The starting design is a 65-residue minibinder with two helices, and the prediction finds no convincing way to seat it on its target, a cupin domain-containing protein from an unclassified Roseivirga. Every structure and binding outcome here is computed, not measured.

Target sequence: MSHRRSFIATLGLVLASNPLKLLAKTTSKEQTMNSKFYDIASLEKELKSGNRRYLPFLNVDKLRTGLYVLPAGAEDTQQPHEHDEVYYILSGKAKFVAGQNETEVQEGAVLYVKANIEHRFSEIEEELKVLVFFSNMK

Starting design: QSLSEKLERMYRLIQRYMRMLRKLFQQLEEKKAAGKKKAAQDVEADIFQQMEFFMMDMEDILQEQ

Here is the predicted structure of the unmutated complex.
Amino acid sequence: MSHRRSFIATLGLVLASNPLKLLAKTTSKEQTMNSKFYDIASLEKELKSGNRRYLPFLNVDKLRTGLYVLPAGAEDTQQPHEHDEVYYILSGKAKFVAGQNETEVQEGAVLYVKANIEHRFSEIEEELKVLVFFSNMK
Amino acid sequence: QSLSEKLERMYRLIQRYMRMLRKLFQQLEEKKAAGKKKAAQDVEADIFQQMEFFMMDMEDILQEQ
């Protein structure tokens, strides 16, 4: 009896705590008219609740954006893409390697990567939270 | 871009991501077998990332004029 009630309550809490569903309601109501609005803290919660490193949250004709989070010590296994990319470092500390260039990055860094250039974060000392922008086709 | 060029790009994309995913699933099984729960969780996150990027790259090819 108590275990069944505890399981149902736990399952209900997990289902009700989906921040993407809540965000989708807010964004659908506001953003289908003229614009779209997001809260990074809410996106981060959804990303982590799903055990994800990357959460795409905006995909329109000319622009895609997503949240990229890499734990300290993680290996960044990303592949080059056929789009230019811009990264904005929300927080964390690491190195960034793109082609033959290398730089240290921390909160406030802005990084540009030309399409098809191999790139990765490395030596991640503090959990990285990165806002990613891709040029889109059109 | 010709249909033939689109198909070739799609084929290469599929081959590239399938190769990466095969390695990641092997790593996942190894971490699980070794009882390395945190490491297995990290590999799972990487798998989801690869799937998301695959979908993005494929959509881009399909939407080109």
């Amino acid at each position: 009896m108590s275990h069944r009630r505890s399981f149902i309550a736990t399952l209900g809490l997990v289902l009700a705590s989906n921040p993407l569903k809540l965000l989708a309601k807010t964004t659908s109501k506001e953003q289908t008219m003229n614009s779209k609005f997001y809260d990074i803290a809410s996106l981060e919660k959804e990303l982590k609740s799903g055990n994800r490193r990357y959460l795409p949250f905006l995909n329109v004709d000319k622009l895609r954006t997503g949240l990229y989070v890499l734990p300290a010590g993680a290996e960044d296994t990303q592949q080059p893409h056929e789009h230019d990319e811009v990264y904005y470092i929300l927080s964390g500390k690491a190195k960034f390697v793109a082609g033959q260039n290398e730089t240290e990055v921390q909160e406030g860094a802005v990084l540009y990567v030309k399409a098809n250039i191999e790139h990765r974060f490395s030596e991640i000392e503090e959990e990285l939270k990165v806002l990613v922008f891709f040029s889109n086709m059109k | 871009q010709s249909l033939s060029e689109k198909l070739e790009r799609m084929y290469r994309l599929i081959q590239r991501y399938m190769r990466m995913l095969r390695k990641l699933f092997q790593q996942l099984e190894e971490k699980k077998a070794a009882g390395k729960k945190k490491a297995a969780q990290d590999v799972e996150a990487d798998i989801f990332q690869q799937m998301e990027f695959f979908m993005m790259d494929m959509e881009d090819i399909l939407q080109e004029q």

Each step mutates the parent sequence, meaning the best design so far, and is judged against it.

We begin with Q50N in the binder's second helix, where Q50 has no assignable partner because the pose is unsettled. This mutation produces a large gain in predicted binding and is carried forward. N50 hydrogen-bonds to the target's loop residue T77. Asparagine offers the same amide as glutamine on a shorter arm, which probably suits a close approach to this loop.

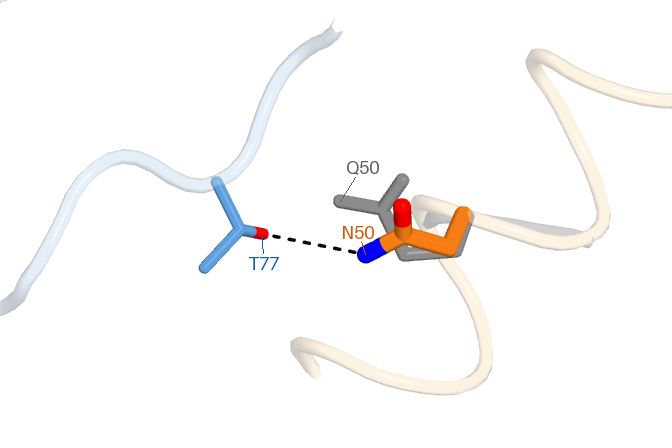
Q50N near target T77, with the earlier binder laid onto the new pose; in close-ups the old side chain is gray, the new one orange and target residues blue. Dashes in these pictures mark polar contacts in a single prediction; the text goes by what most predictions agree on, which may be fewer bonds.

Next comes F48D, replacing a second-helix ring that rests against target R52. The prediction rates it beneficial, and it joins the parent sequence. D48 forms salt bridges with target K21 and R52, so an acid seems the better match for these basic neighbors. The pose also shifts, bringing binder M18 against target L11 and binder E52 against target P56.

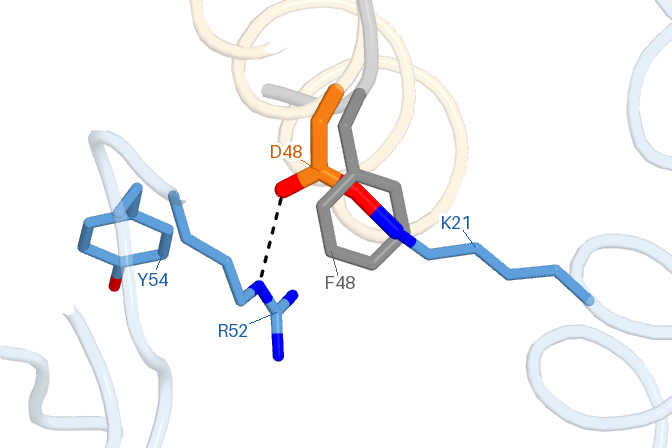
F48D with target K21, R52 and Y54, the earlier binder laid onto the new pose.

The following step pairs D42G with F53W. Binder D42 only grazes target R53, whereas F53 nestles among target Y54, Q78, H81 and F134. The pair is predicted to be strongly destabilizing for binding and is dropped. G42 remains peripheral. W53 reaches target Y68 but loses H81 and F134, and binder D48 loses its salt bridge to target R52. The larger ring may fit poorly, though glycine could also weaken the helix.

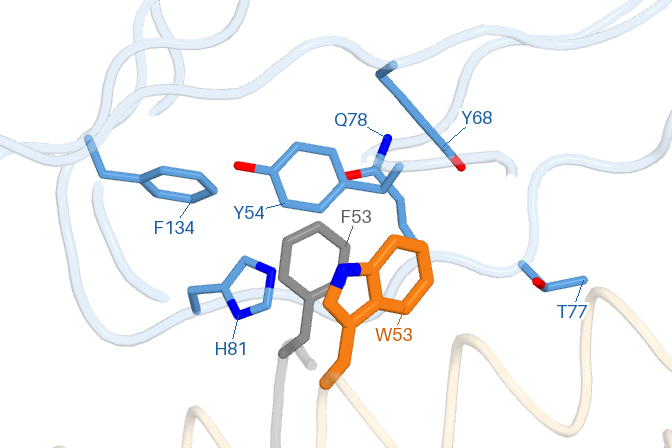
F53W with target Y54, Y68, T77, Q78, H81 and F134.

Q49A trims a second-helix glutamine that lies against target R53, Y54 and Y68 and hydrogen-bonds to Y68. The variant is modelled as neither stronger nor weaker, so the parent stays. A49 hardly reaches R53 and Y54, but binder F53 now meets target Y68, M56 meets target H83, and D57 bonds to the backbone of target E82. These gains may offset the loss.

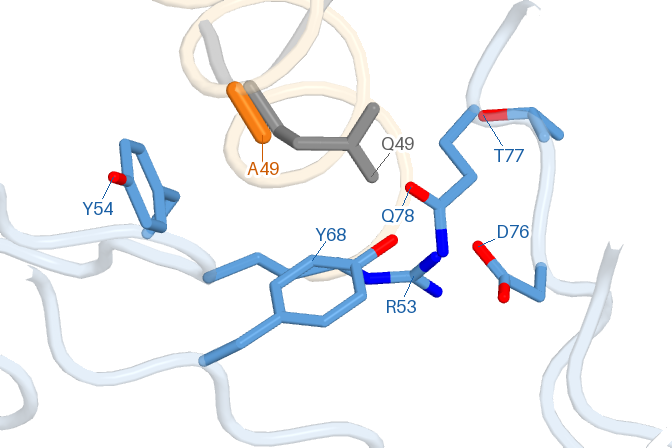
Q49A with target R53, Y54, Y68 and the D76 to Q78 stretch.

E52D shortens a binder acid that forms salt bridges with target K25 and R52 and lies across the strand residues Y54 and P56. It produces a loss in predicted binding and is set aside. D52 keeps only R52, while binder D48 loses that same partner and F53 loses target Q78. Aspartate probably offers too little carbon to cover Y54 and P56.

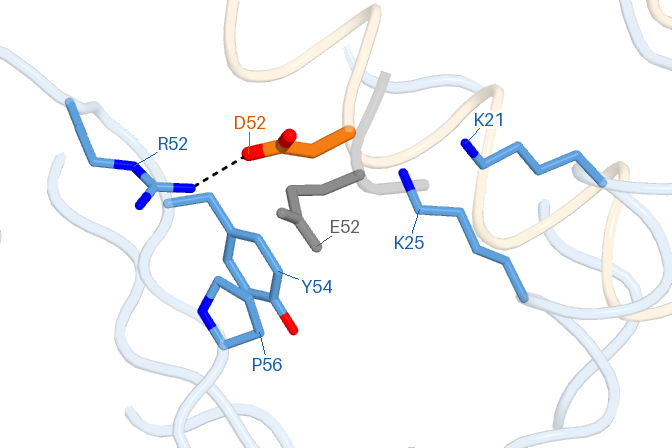
E52D with target K21, K25, R52, Y54 and P56.

Now E52D is combined with M55E and D60A. Binder E52 has the contacts just described, M55 brushes target L22 and K25, and D60 touches and hydrogen-bonds to target H83. The computed verdict is inconsequential, leaving the parent unchanged. D52 again keeps only R52, E55 skims K25, and A60 touches H83 without the bond. New contacts from binder M56 to target H83 and D57 to target E82 may compensate for E52D, but neither added mutation can be credited alone.

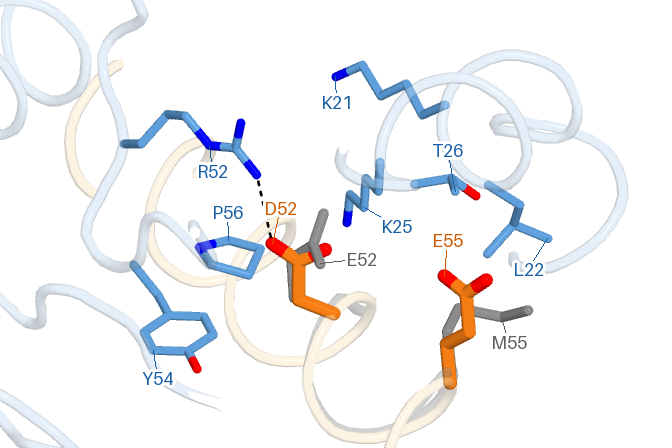
E52D and M55E with target K21, L22, K25, R52, Y54 and P56.

Y11N and F53L follow. Binder Y11, in the first helix, has no lasting target contact, while F53 sits among target Y54, Q78, H81 and F134. The model finds the pair severely destabilizing for binding, and it is discarded. No reliable pose remains. Leucine may fill the site less well than a flat ring, although Y11N could also disturb the binder's fold.

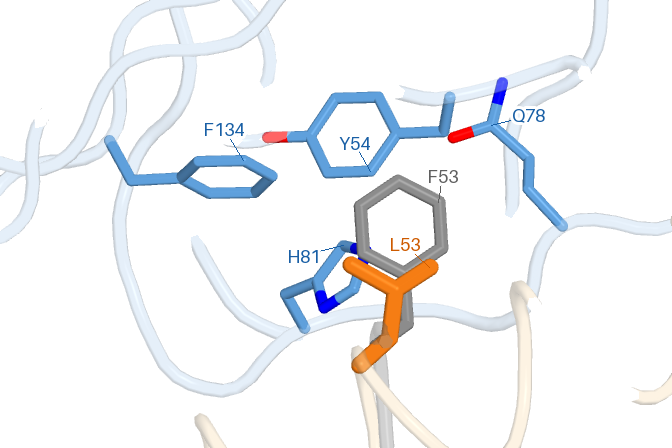
F53L with target Y54, Q78, H81 and F134.

D46Y replaces a second-helix aspartate that lies against target R53 and T77, with a salt bridge to the first and a hydrogen bond to the second. The variant is predicted to be much the weaker binder and is not kept. Its placement becomes uncertain, likely because tyrosine removes the charge and adds bulk where a small acid links both partners.

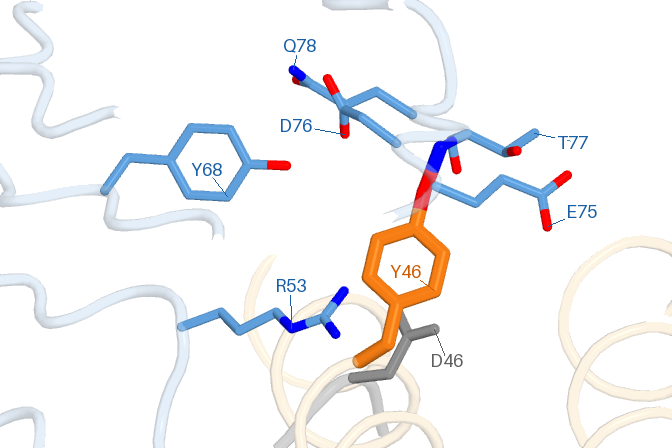
D46Y with target R53, Y68 and the E75 to Q78 stretch.

The next step combines Q41R, E52I and D57N in the second helix. Q41 makes a backbone hydrogen bond with target N51, E52 contacts target K25, R52, Y54 and P56, and D57 touches and bonds to target H81. Together they produce a gain in predicted binding and become the parent sequence. In a shifted pose, R41 keeps its bond and leans on N51, I52 rests on Y54, and N57 contacts H81 and E82, bonding to the E82 backbone. Binder D60 and I61 also reach E82, though D60 loses its bond to target H83. Isoleucine plausibly suits the aromatic surface, and a neutral amide the acidic E82, but their contributions cannot be separated.

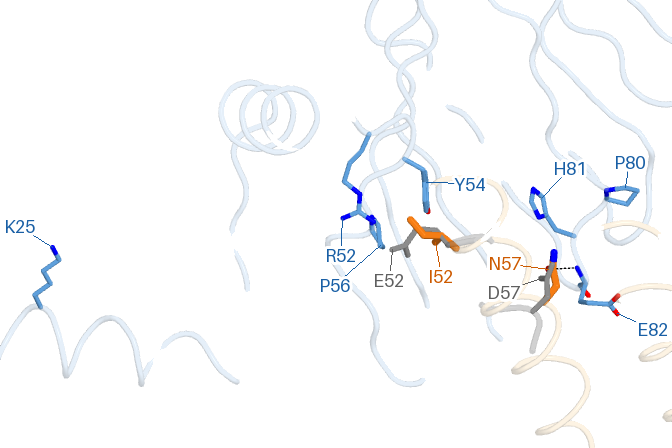
E52I and D57N with target K25, R52, Y54, P56, H81 and E82.

M20Q, D46Y and F53V come together. Binder M20, in the first helix, touches target T77, D46 links target R53 and T77, and F53 occupies its largely aromatic site. The computed verdict is highly detrimental, so the parent stands. The model can no longer place the binder dependably. D46Y did this alone earlier, so we learn little about the other mutations.

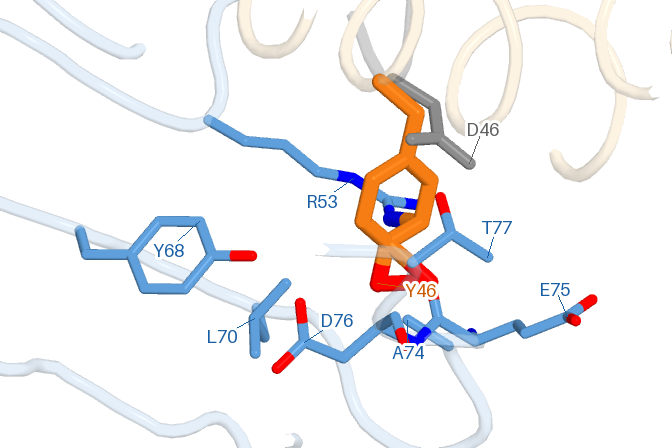
D46Y with target R53, Y68, L70 and the A74 to T77 stretch.

Q63N shortens a residue at the end of the second helix with no persistent target partner. It is predicted to be neutral for binding and is not adopted. N63 finds no partner either, which presumably explains the indifference.

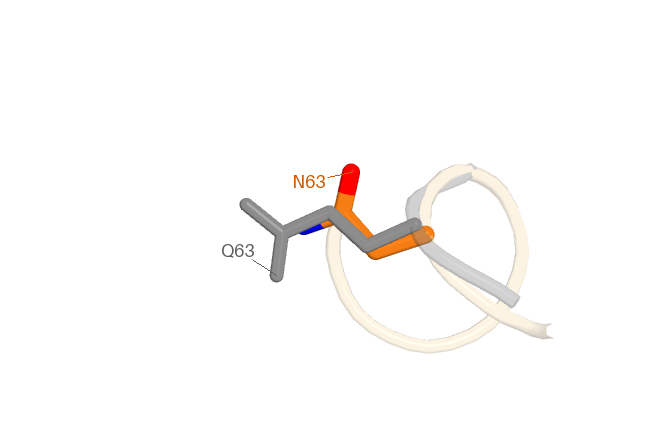
Q63N, with no target residue close enough to be drawn.

L24A trims a first-helix leucine that likewise makes no lasting target contact. The variant is modelled as a far weaker binder and is dropped. A24 still has no steady partner; binder M20 loses target T77, while D60 regains its bond to target H83. These changes hardly explain so large a loss. Perhaps the leucine supports the binder's own helix packing.

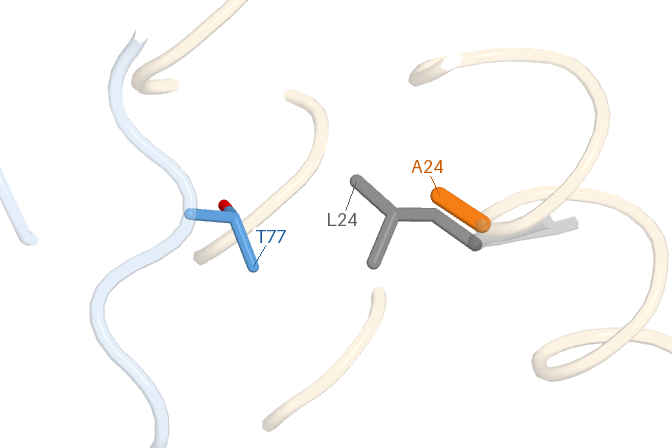
L24A with target T77.

R41T, F53V, M56N and E64Q are tried as a group. Binder R41 contacts target N51, F53 and M56 share target H81 and F134, M56 also touches target R64, and E64 pairs with target K138 while lying near the like-charged E82. The group produces a large loss in predicted binding and is rejected. The pose becomes unreliable. Shrinking both F53 and M56 may hollow out the hydrophobic contact, but no mutation is isolated.

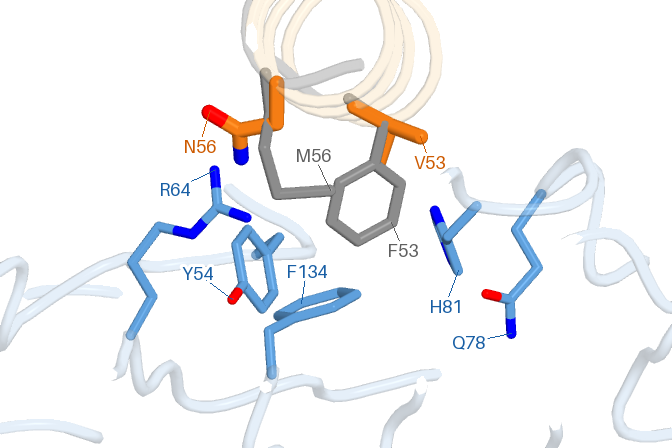
F53V and M56N with target Y54, R64, Q78, H81 and F134, the variant laid onto the earlier design's pose.

D42N removes the charge from a binder residue that just brushes target R53. The prediction rates it inconsequential, and the parent is retained. N42 is equally distant, suggesting that this charge contributes little.

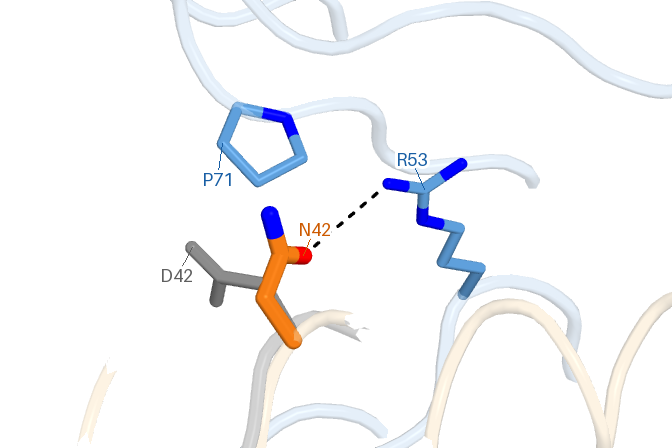
D42N with target R53 and P71.

R41L and D60E come next. Binder R41 contacts target N51, while D60 forms a salt bridge with target R64 and touches E82 and H83. The pair is computed to be stabilizing for binding and is carried forward. L41 preserves the N51 contacts, as a backbone bond needs no particular side chain. E60 keeps E82, hydrogen-bonds to H83 and reaches target M137, bonding to its backbone. The pose shifts, with binder E59 taking over target R64 and R16 bonding to the backbone of target P80. Longer reach at position 60 may help, though R41L could share the credit.

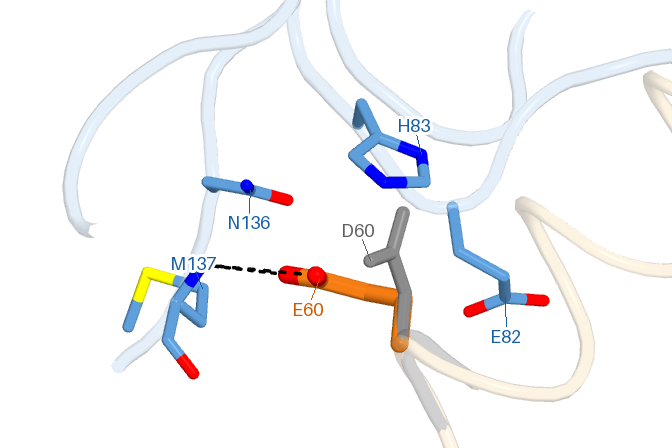
D60E with target E82, H83, N136 and M137, the earlier binder laid onto the new pose.

F53W is now tested alone, enlarging the binder ring that contacts target Y54, Q78, H81 and F134. The variant is predicted to be the weaker binder and is left behind. W53 gains Y68 but again loses F134, and binder N57 loses a hydrogen bond it has by now formed with H81. New bonds from binder R16 to target Q79 and Q49 to target T77 apparently do not compensate. Phenylalanine seems the better size.

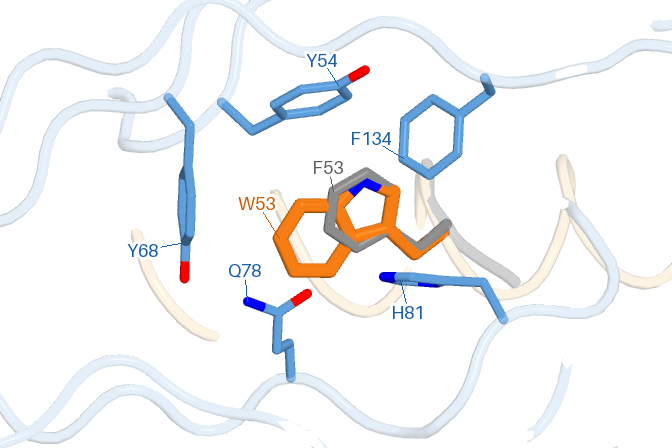
F53W with target Y54, Y68, Q78, H81 and F134.

Another step combines K23R, E44A, Q49A and E60Y. Binder K23, in the first helix, pairs with target E75; E44 grazes target N51; Q49 contacts target Y54 and Y68; and E60 lies along target E82, H83 and M137. The set produces a gain in predicted binding and becomes the parent sequence. R23 keeps the salt bridge, the alanines make little or no contact, and binder F53 gains target Y68. Y60 gives up the glutamate's hydrogen bonds but covers E82, H83, N136 and M137. A broad ring may suit these loops, although no variant isolates it, and Q49A alone was neutral earlier.

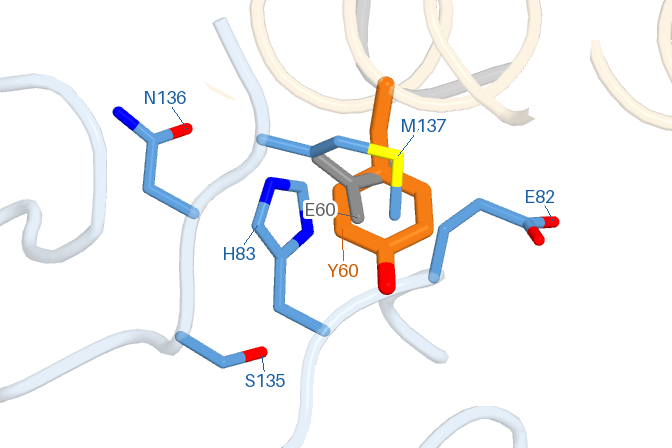
E60Y with target E82, H83, S135, N136 and M137.

Q63E puts a charge on a binder residue that now touches target K138. The computed effect is inconsequential, and the parent stays. E63 rests against target M137 without forming a salt bridge to K138, while binder E64 loses M137 and N57 loses its bond to target H81. Partners at this edge seem easily exchanged.

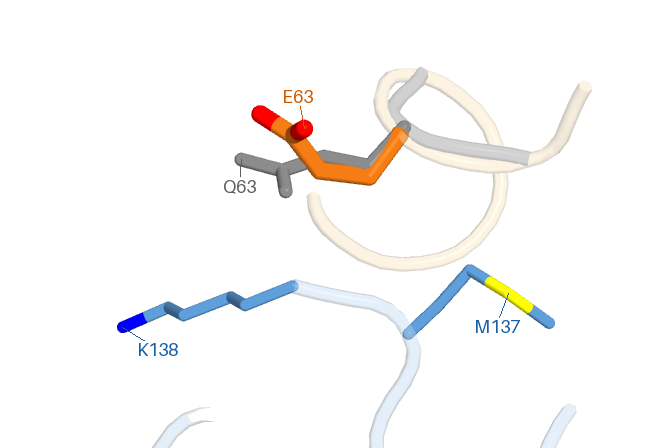
Q63E with target M137 and K138.

The best design overall carries K23R, Q41L, E44A, F48D, Q49A, Q50N, E52I, D57N and D60Y. It is predicted to bind far better than the start, with a confidently modelled interface.

Final design: QSLSEKLERMYRLIQRYMRMLRRLFQQLEEKKAAGKKKAALDVAADIDANMIFFMMNMEYILQEQ

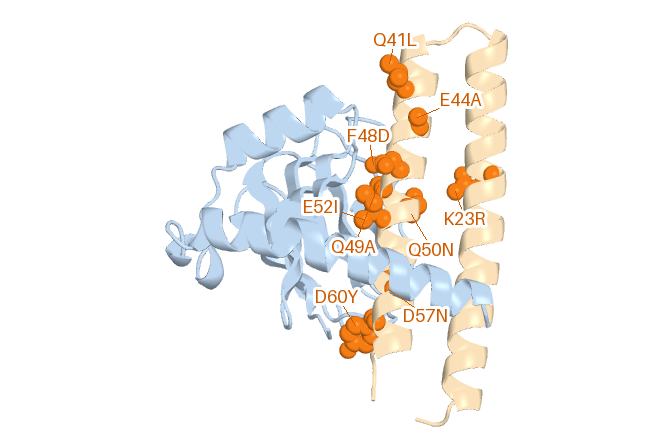
The whole final complex, with the target pale blue, the binder pale orange and side chains that differ from the start as orange spheres.

Against this target, the predictions favor an interface carried mainly by the binder's second helix. At its center, F53 contacts target Y54, Y68, Q78, H81 and F134, flanked by M56 against H81 and F134, and by I52, which has enough carbon to cover Y54 and P56. On one side they favor short polar residues: D46 for target R53 and T77, D48 for target R52, and N50 for target T77. On the other, with less certainty because the mutations came in groups, they favor a neutral amide at 57 beside target H81 and E82 and a large side chain at 60 reaching toward target M137. Salt bridges from binder R9, R23 and E59 to target E82, E75 and R64, respectively, line the edges.

Positions 42, 49 and 63 tolerate the single substitutions tried. The predictions argue against tyrosine at 46, tryptophan at 53 and aspartate alone at 52, and every combination with a smaller residue at 53 fares badly. They also favor keeping L24, which appears to matter even without steady contact with the target.